The target is a PIN domain-containing protein from Nonlabens.

Target sequence: MKDRIFVDSNIFIYLLDSKNLQKQRKAGSFLKSIEEADVQISTQVVKEFCNVMINKFKLSETTVRDSLSLFSRMSIADTPISLIQKAIQLKYKYQLQFYDSIIVAAALETHCNILYSEDMQHSQSIEGLQIINPFQN

Starting nanobody binder, numbered sequentially like the target: EVQLVESGGGLVQPGGSLRLSCAASGRTSSLKIMGWFRQAPGQEREFVALIYLSSGSTDYSDSAKGRFTISRDNAKNTVYLQMNSLKPEDTGVYFCAASDLIAFAFEYWGQGTQVTVSS

Predicted complex (target, then binder):
């Protein structure tokens, strides 16, 4: 059976990161290491990736649209009001930043076992979801 | 599995020209896009130009438009960056990058070649 994992947007943004080639390569290696897994992301990941391409790199429409092929083998979770209601519960229960709670809610609603994120506490568990920083030992 | 080697960097006066080359080797048949990035000391790596290897379509940063031209020679698995009207602001390390996807998400990178524009 495939592992079901949720991947936070900042890992994809490192593929675009201009400061440190080593971190960019680590993000690429990580994404290759999980290619056999059932990868879940939120629409927020896609929105943030597009925003960087449009506003930071000022790429043409064709290049931005074609770049969505990066996500073609991934499952993309919508953010309906019911998910936001769950995120609010998680925010208050676990004292999360609100946008982090949306990511956690999306991972839980798509039945992921693992959430990969650099910005949340490594090895934290929320309702059976393990939060792992892919860049730590 | 894919190696990228840049060449053609050097010291040039303002207003001068340089032509960078990036030779790809290994499993190059899967490559869809190649491009150039640059990085000045203390700054983020910035996009310069890209080319779709099949169609030859190109995209450029605002700073490169009108001065730089990216081109390809598919028979040699090589892309070129012709840089004209060079300015001191163009100084930096120029990196070649490539992707197996029709996407702005580069998996392969060269080691870079130094371009210095000074009087």
């Amino acid at each position: 059976m495939k592992d079901r994992i949720f991947v936070d947007s900042n890992i994809f943004i490192y593929l675009l990161d201009s400061k440190n080639l080593q971190k960019q390569r680590k993000a690429g290696s990580f994404l290759k290491s999980i290619e056999e897994a059932d990868v879940q992301i939120s629409t927020q990941v896609v929105k943030e990736f597009c925003n960087v391409m449009i506003n930071k790199f000022k790429l043409s429409e064709t290049t931005v649209r074609d770049s969505l092929s990066l996500f073609s083998r991934m499952s993309i979770a919508d953010t309906p009001i019911s998910l936001i209601q769950k995120a609010i519960q998680l925010k208050y229960k676990y004292q999360l930043q609100f946008y982090d709670s949306i990511i956690v809610a999306a991972a839980l609603e798509t039945h992921c076992n693992i959430l990969y994120s650099e910005d949340m506490q490594h090895s934290q568990s929320i309702e059976g979801l393990q939060i792992i920083n892919p860049f730590q030992n | 599995e894919v190696q990228l080697v840049e060449s053609g960097g050097g010291l040039v006066q303002p207003g001068g020209s340089l032509r960078l080359s990036c030779a790809a080797s290994g499993r190059t048949s899967s490559l869809k896009i190649m491009g150039w990035f640059r990085q000045a000391p203390g700054q983020e790596r910035e996009f310069v130009a890209l080319i779709y290897l099949s169609s030859g379509s190109t995209d450029y940063s605002d700073s490169a438009k009108g001065r730089f031209t990216i081109s390809r020679d598919n028979a040699k698995n090589t892309v070129y960056l012709q840089m004209n009207s060079l300015k001191p602001e163009d100084t930096g390390v120029y990196f070649c990058a490539a992707s197996d996807l029709i996407a702005f998400a580069f998996e392969y990178w060269g080691q870079g070649t130094q371009v210095t524009v000074s009087s």

All structures and outcomes here are computed predictions, and none has been measured.

## Trial 1

Is the binder predicted to bind better with A103P + E107Q in CDR3? No, worse. Binder residue 103 moves from target Ser67 to Leu70, and residue 107 stops packing on target Lys32. The pose shifts, costing framework Glu44 its salt bridge to target Lys56. Proline's rigidity may distort the loop, though neither change is tested alone.

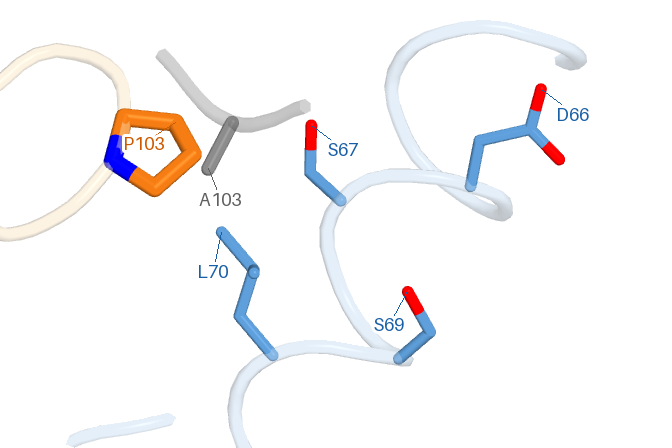
A103P near target Asp66, Ser67, Ser69 and Leu70, with the old side chain gray, the new one orange and target residues blue. Dashes in these pictures mark polar contacts in a single prediction; the discussion ignores those that don't recur across predictions.

## Trial 2

Does I102N + E107P give the target a stronger predicted partner than the parent, still the starting design? Yes, a stronger one. Binder Asn102 keeps its backbone hydrogen bond to target Ser69 but loses isoleucine's packing on Asp66. Binder Pro107 leaves target Lys32 and grazes Leu15, Arg25 and Gly28. These contacts do not explain the gain, though proline might stiffen CDR3 usefully. Both changes enter the parent.

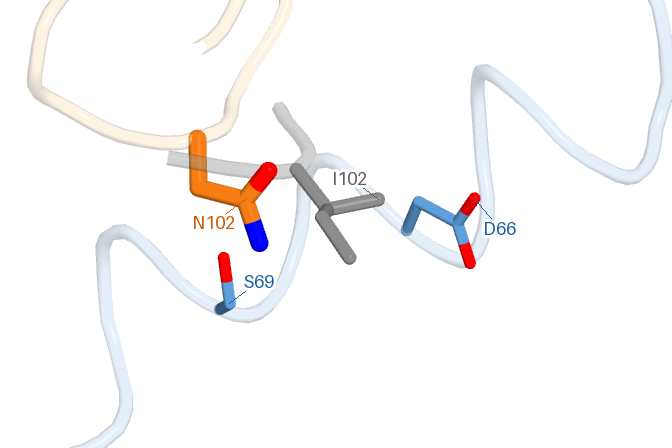
I102N beside target Asp66 and Ser69.

## Trial 3

What is the predicted consequence of Y52E + D100G for target engagement? Probably much weaker engagement. Shrinking CDR3 Asp100 to glycine removes its salt bridge to target Lys32. In CDR2, Tyr52 only brushed target Thr63 and Asp66, while Glu52 pairs with target Arg73 in a different pose. Repulsion from Asp66 may contribute. The parent stays.

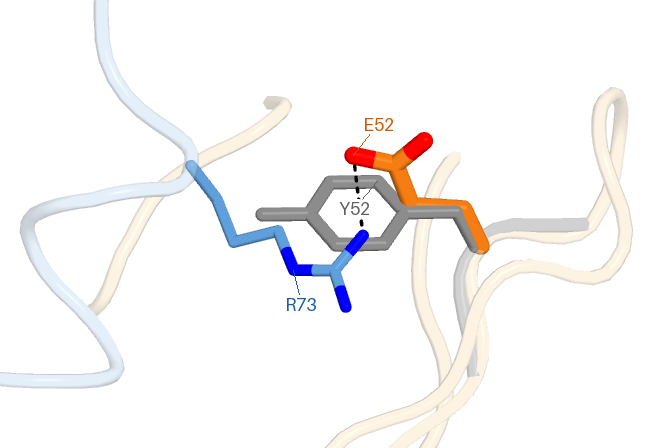
Y52E and target Arg73, with the old binder laid onto the new pose.

## Trial 4

How does Y52M + D59R affect predicted binding strength? It falls sharply, and no reliable pose emerges. Binder Tyr52 made little contact, but CDR2 Asp59 hydrogen-bonded to target Ser60 and Thr63. Long, positive arginine is probably a poor substitute for that compact acceptor.

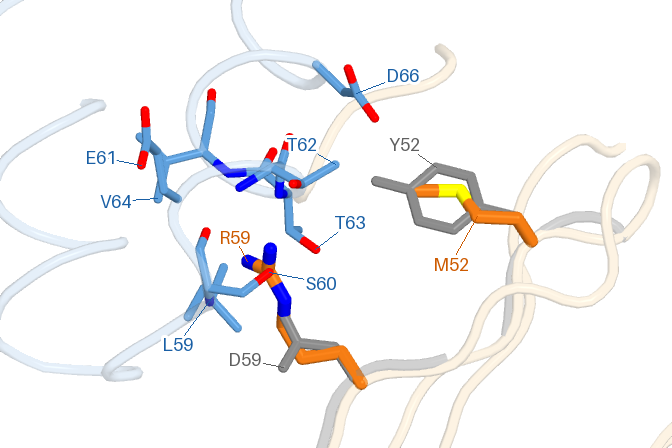
D59R and Y52M near target Ser60, Thr63 and Asp66, laid onto the parent's pose.

## Trial 5

Would one expect N102K + F104L to bind less well than the parent? Yes, far weaker binding is expected, with the pose uncertain. CDR3 Phe104 sat against a hydrophobic patch of target Leu16, Met53, Phe57 and Leu59, which the smaller leucine may underfill. Binder Asn102 bonded through its backbone, so lysine's role is unclear.

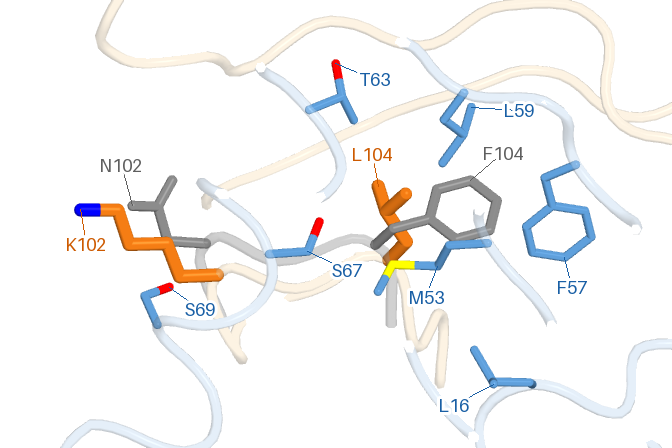
F104L and N102K with target Leu16, Met53, Phe57, Leu59 and Ser69.

## Trial 6

Is Y52I + F104I predicted to hold the target as well as before? No, much less well. Binder Ile52 makes no lasting contact. Binder Ile104 packs on target Met53, Leu59 and Thr63, but loses Leu16, Phe57 and the backbone hydrogen bond to Ser67. This suggests that reach and shape matter alongside hydrophobicity.

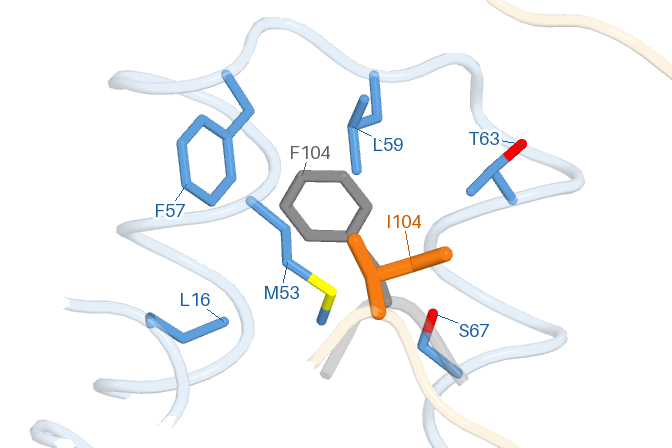
F104I amid target Leu16, Met53, Phe57, Leu59, Thr63 and Ser67.

## Trial 7

Does A103T + A105G improve predicted binding? No, it is far worse, and the binder finds no dependable placement. The two alanines flank binder Phe104 and packed on target Ser67 and Leu15, respectively. Branched threonine could crowd its site, or glycine could loosen the loop, and this trial cannot tell which.

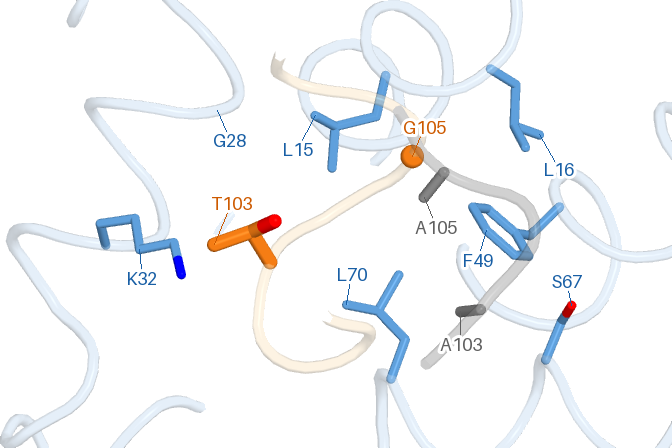
A105G and A103T near target Leu15 and Ser67, laid onto the parent's pose.

## Trial 8

Does D59V + L101R make a stronger predicted partner? No, a far weaker one, without a settled pose. Valine cannot reproduce binder Asp59's side-chain hydrogen bonds to target Ser60 and Thr63. Arginine puts a charge where CDR3 Leu101 packed on target Leu70. Either mismatch could be responsible.

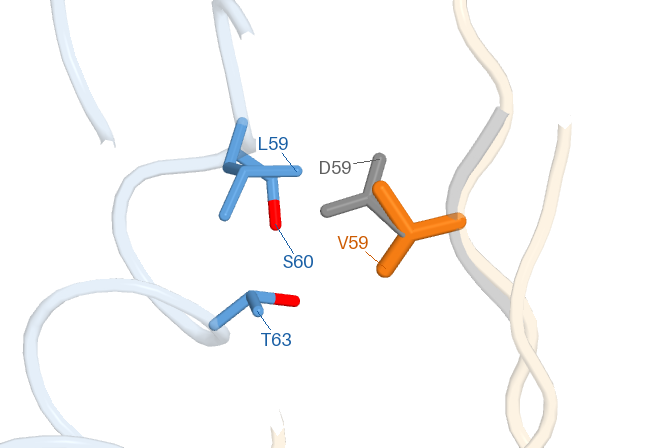
D59V near target Leu59, Ser60 and Thr63, laid onto the parent's pose.

## Trial 9

What should L50G + F104L do to engagement? It is predicted to weaken greatly, leaving the pose unresolved. CDR2 Leu50 only grazed target Thr63, though it may support the binder's own loops. Binder residue 104 again loses the ring that met the target's hydrophobic patch.

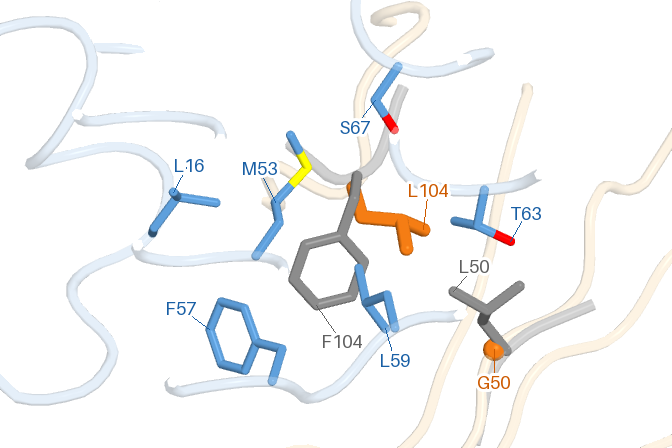
F104L and L50G with target Leu16, Met53, Phe57 and Thr63.

## Trial 10

What is the impact of L50M + F104L on computed binding strength? It drops steeply, again with no trustworthy pose. Methionine preserves bulk at binder position 50, near target Thr63, yet fares as glycine did. Suspicion therefore falls on the shared F104L.

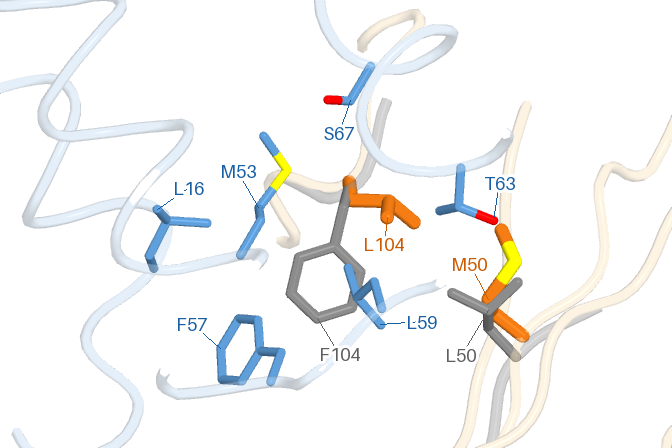
F104L and L50M with target Leu16, Met53, Phe57 and Thr63.

## Trial 11

Would one anticipate weaker binding from N102L + Y108H? Yes, weaker binding is predicted. Binder Leu102 keeps the backbone bond to target Ser69, while CDR3 His108 loses tyrosine's light touch on target Lys32. Binder Tyr52 even regains a hydrogen bond to target Asp66, so the contacts leave the decline largely unexplained.

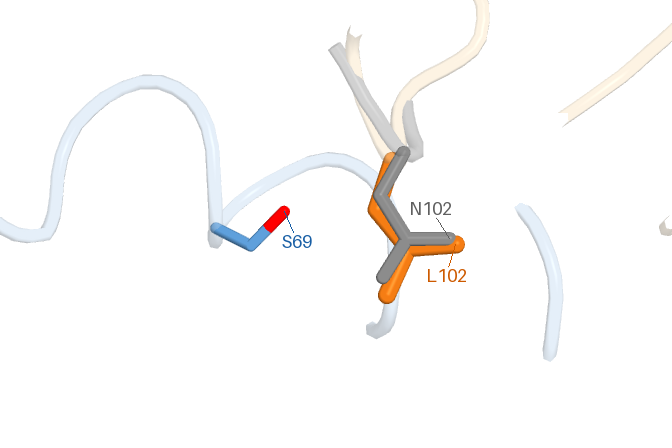
N102L beside target Ser69.

## Trial 12

Does the modelled D59S + F104M variant hold on as well as the parent? No, far less well, and its placement is uncertain. Serine at binder position 59 may be too short to bridge target Ser60 and Thr63. Methionine at 104 is hydrophobic but lacks the flat, rigid face that met target Met53 and Phe57.

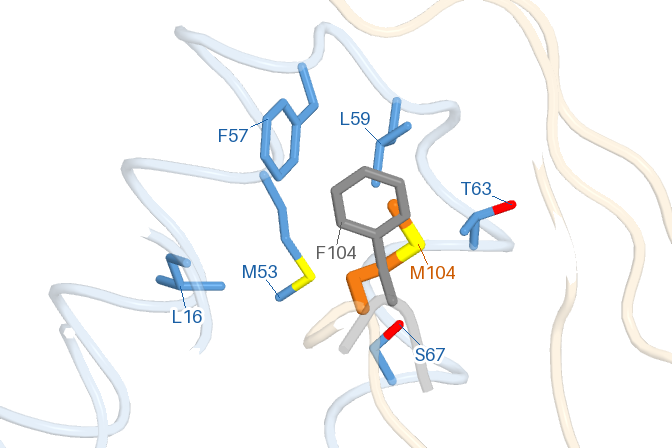
F104M with target Leu16, Met53, Phe57 and Leu59.

## Trial 13

Is binding predicted to be better with L50V + F104I? No, much worse, with no convincing pose. Valine shortens a binder side chain that scarcely reached target Thr63. The likelier cause is binder Ile104, which missed target Leu16 and Phe57 in trial 6.

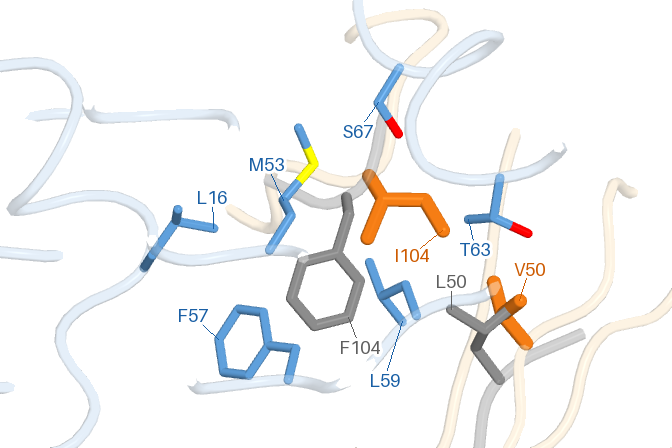
F104I and L50V with target Leu16, Phe57 and Thr63.

## Trial 14

Does L50T + F104M offer the target a stronger partner? No, the prediction is a far weaker one that lacks a clear pose. Threonine at binder position 50 could in principle hydrogen-bond to target Thr63, but nothing suggests it offsets losing binder Phe104's ring.

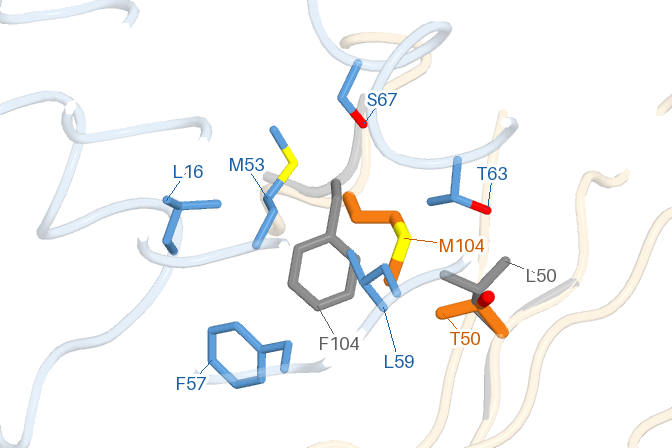
F104M and L50T near target Met53, Phe57 and Thr63, laid onto the parent's pose.

## Trial 15

What follows for predicted engagement from N102L + F106T? It is probably much weaker, and the pose is in doubt. CDR3 Phe106 only skimmed target Leu15 and Gln24. Since binder Leu102 still allowed a pose and the Ser69 bond in trial 11, F106T is more suspect, perhaps because the ring braces CDR3.

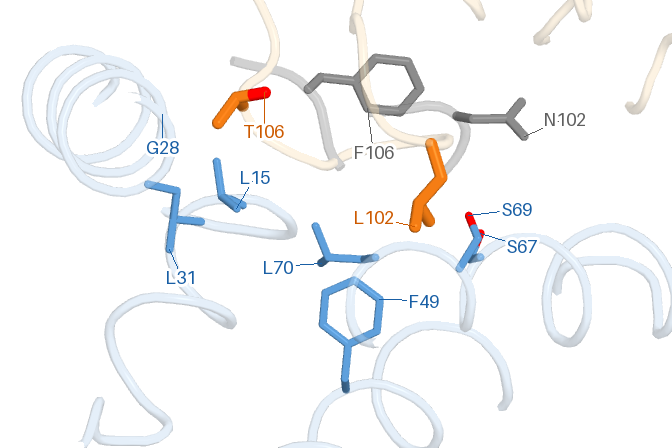
N102L and F106T near target Leu15 and Ser69, laid onto the parent's pose.

## Trial 16

How does predicted binding strength respond to D100L + F104M? It decreases greatly, with no reliable pose. Leucine cannot keep binder Asp100's salt bridge to target Lys32, and methionine again replaces the ring on the hydrophobic patch. The parent remains the trial 2 design.

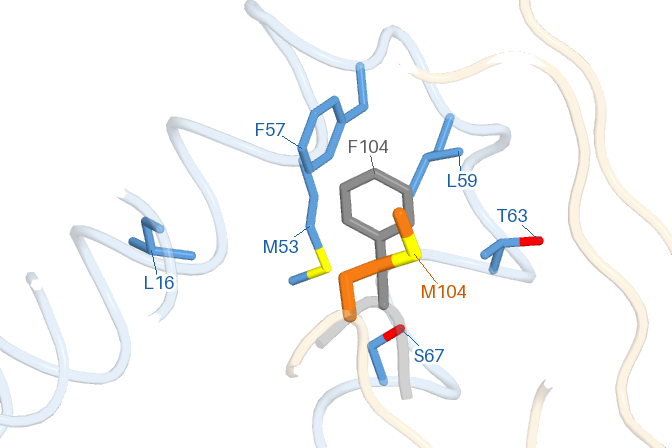
F104M with target Leu16, Met53, Phe57 and Leu59.

## Trial 17

Should S57R + A105G be expected to bind less well than the parent? No, better binding is expected. CDR2 Ser57 had no steady contact, whereas Arg57 packs on target Thr62, hydrogen-bonds to Thr63 and forms a salt bridge with Asp66. Its length and charge plausibly drive the gain, though it is not tested alone.

Binder Gly105 only brushes target Leu15 and Leu16, and its acceptance here points toward A103T as the trouble in trial 7. Binder Glu44 gains a salt bridge to target Lys19, while binder Asp100 trades its salt bridge to target Lys32 for packing and a backbone bond. Both changes are carried forward.

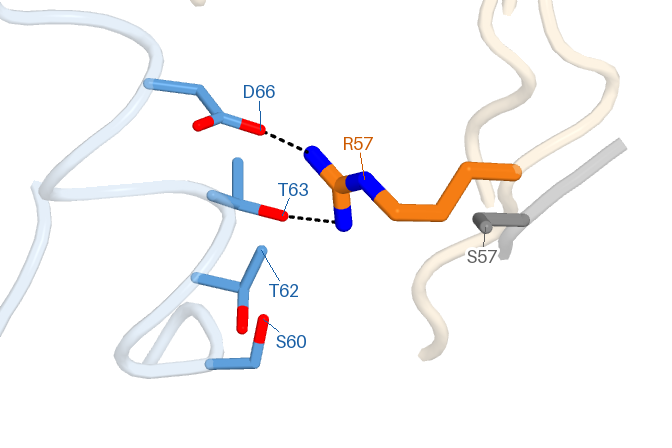
S57R with target Ser60, Thr62, Thr63 and Asp66.

## Trial 18

Is D100Y + A103S predicted to hold on as well as the new parent? Yes, and even better. Binder Tyr100 loses the backbone bond to target Lys32 but still packs on it, a contact that suits a ring and lysine's long hydrocarbon stem. Binder Ser103 keeps its packing on target Ser67, adds a hydrogen bond to that residue's backbone and reaches Leu70. Its small, unbranched side chain may fit where proline and threonine do not. Both changes are kept, and the credit cannot be divided.

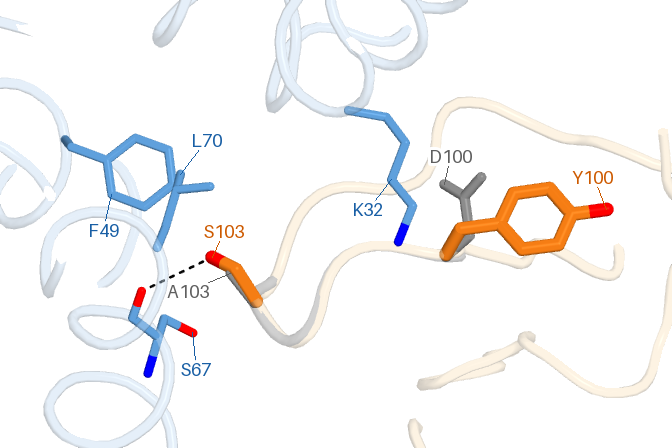
A103S and D100Y with target Lys32, Phe49, Ser67 and Leu70.

## What the predictions favor

The best design comes from trial 18. It carries S57R + D100Y + I102N + A103S + A105G + E107P and is predicted to bind far better than the start, with a confidently modelled interface.

Final sequence: EVQLVESGGGLVQPGGSLRLSCAASGRTSSLKIMGWFRQAPGQEREFVALIYLSSGRTDYSDSAKGRFTISRDNAKNTVYLQMNSLKPEDTGVYFCAASYLNSFGFPYWGQGTQVTVSS

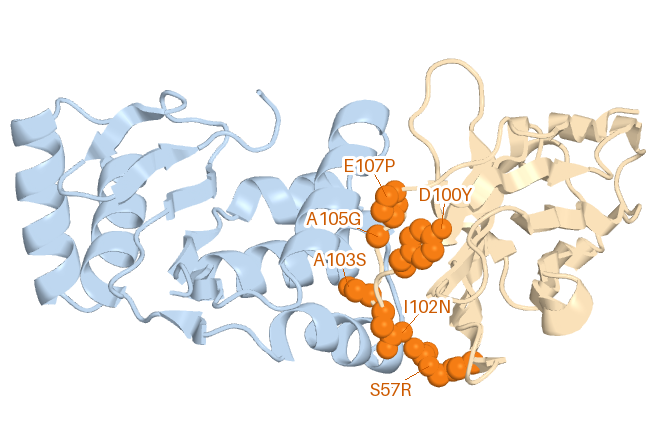
The final complex, with the target pale blue, the binder pale orange and side chains that differ from the start as orange spheres.

In CDR3, the predictions favor Phe104 against target Leu16, Met53, Phe57 and Leu59, and hydrophobic Leu101 against target Leu15, Leu31 and Leu70. They also favor a small hydrogen-bond donor at binder position 103 facing target Ser67, tyrosine at 100 against target Lys32, and proline at 107 against target Leu15, Arg25 and Gly28.

Around this core, they favor complementary polar groups: binder Arg57 for target Asp66, binder Asp59 for target Ser60 and Thr63, and binder Glu44 for target Lys19 and Lys56.

They disfavor leucine, isoleucine or methionine at binder position 104, replacing Asp59, a charge at 101, proline or threonine at 103, and losing the ring at 106. Every trial pairs two changes, so these preferences are inferences, best supported at position 104.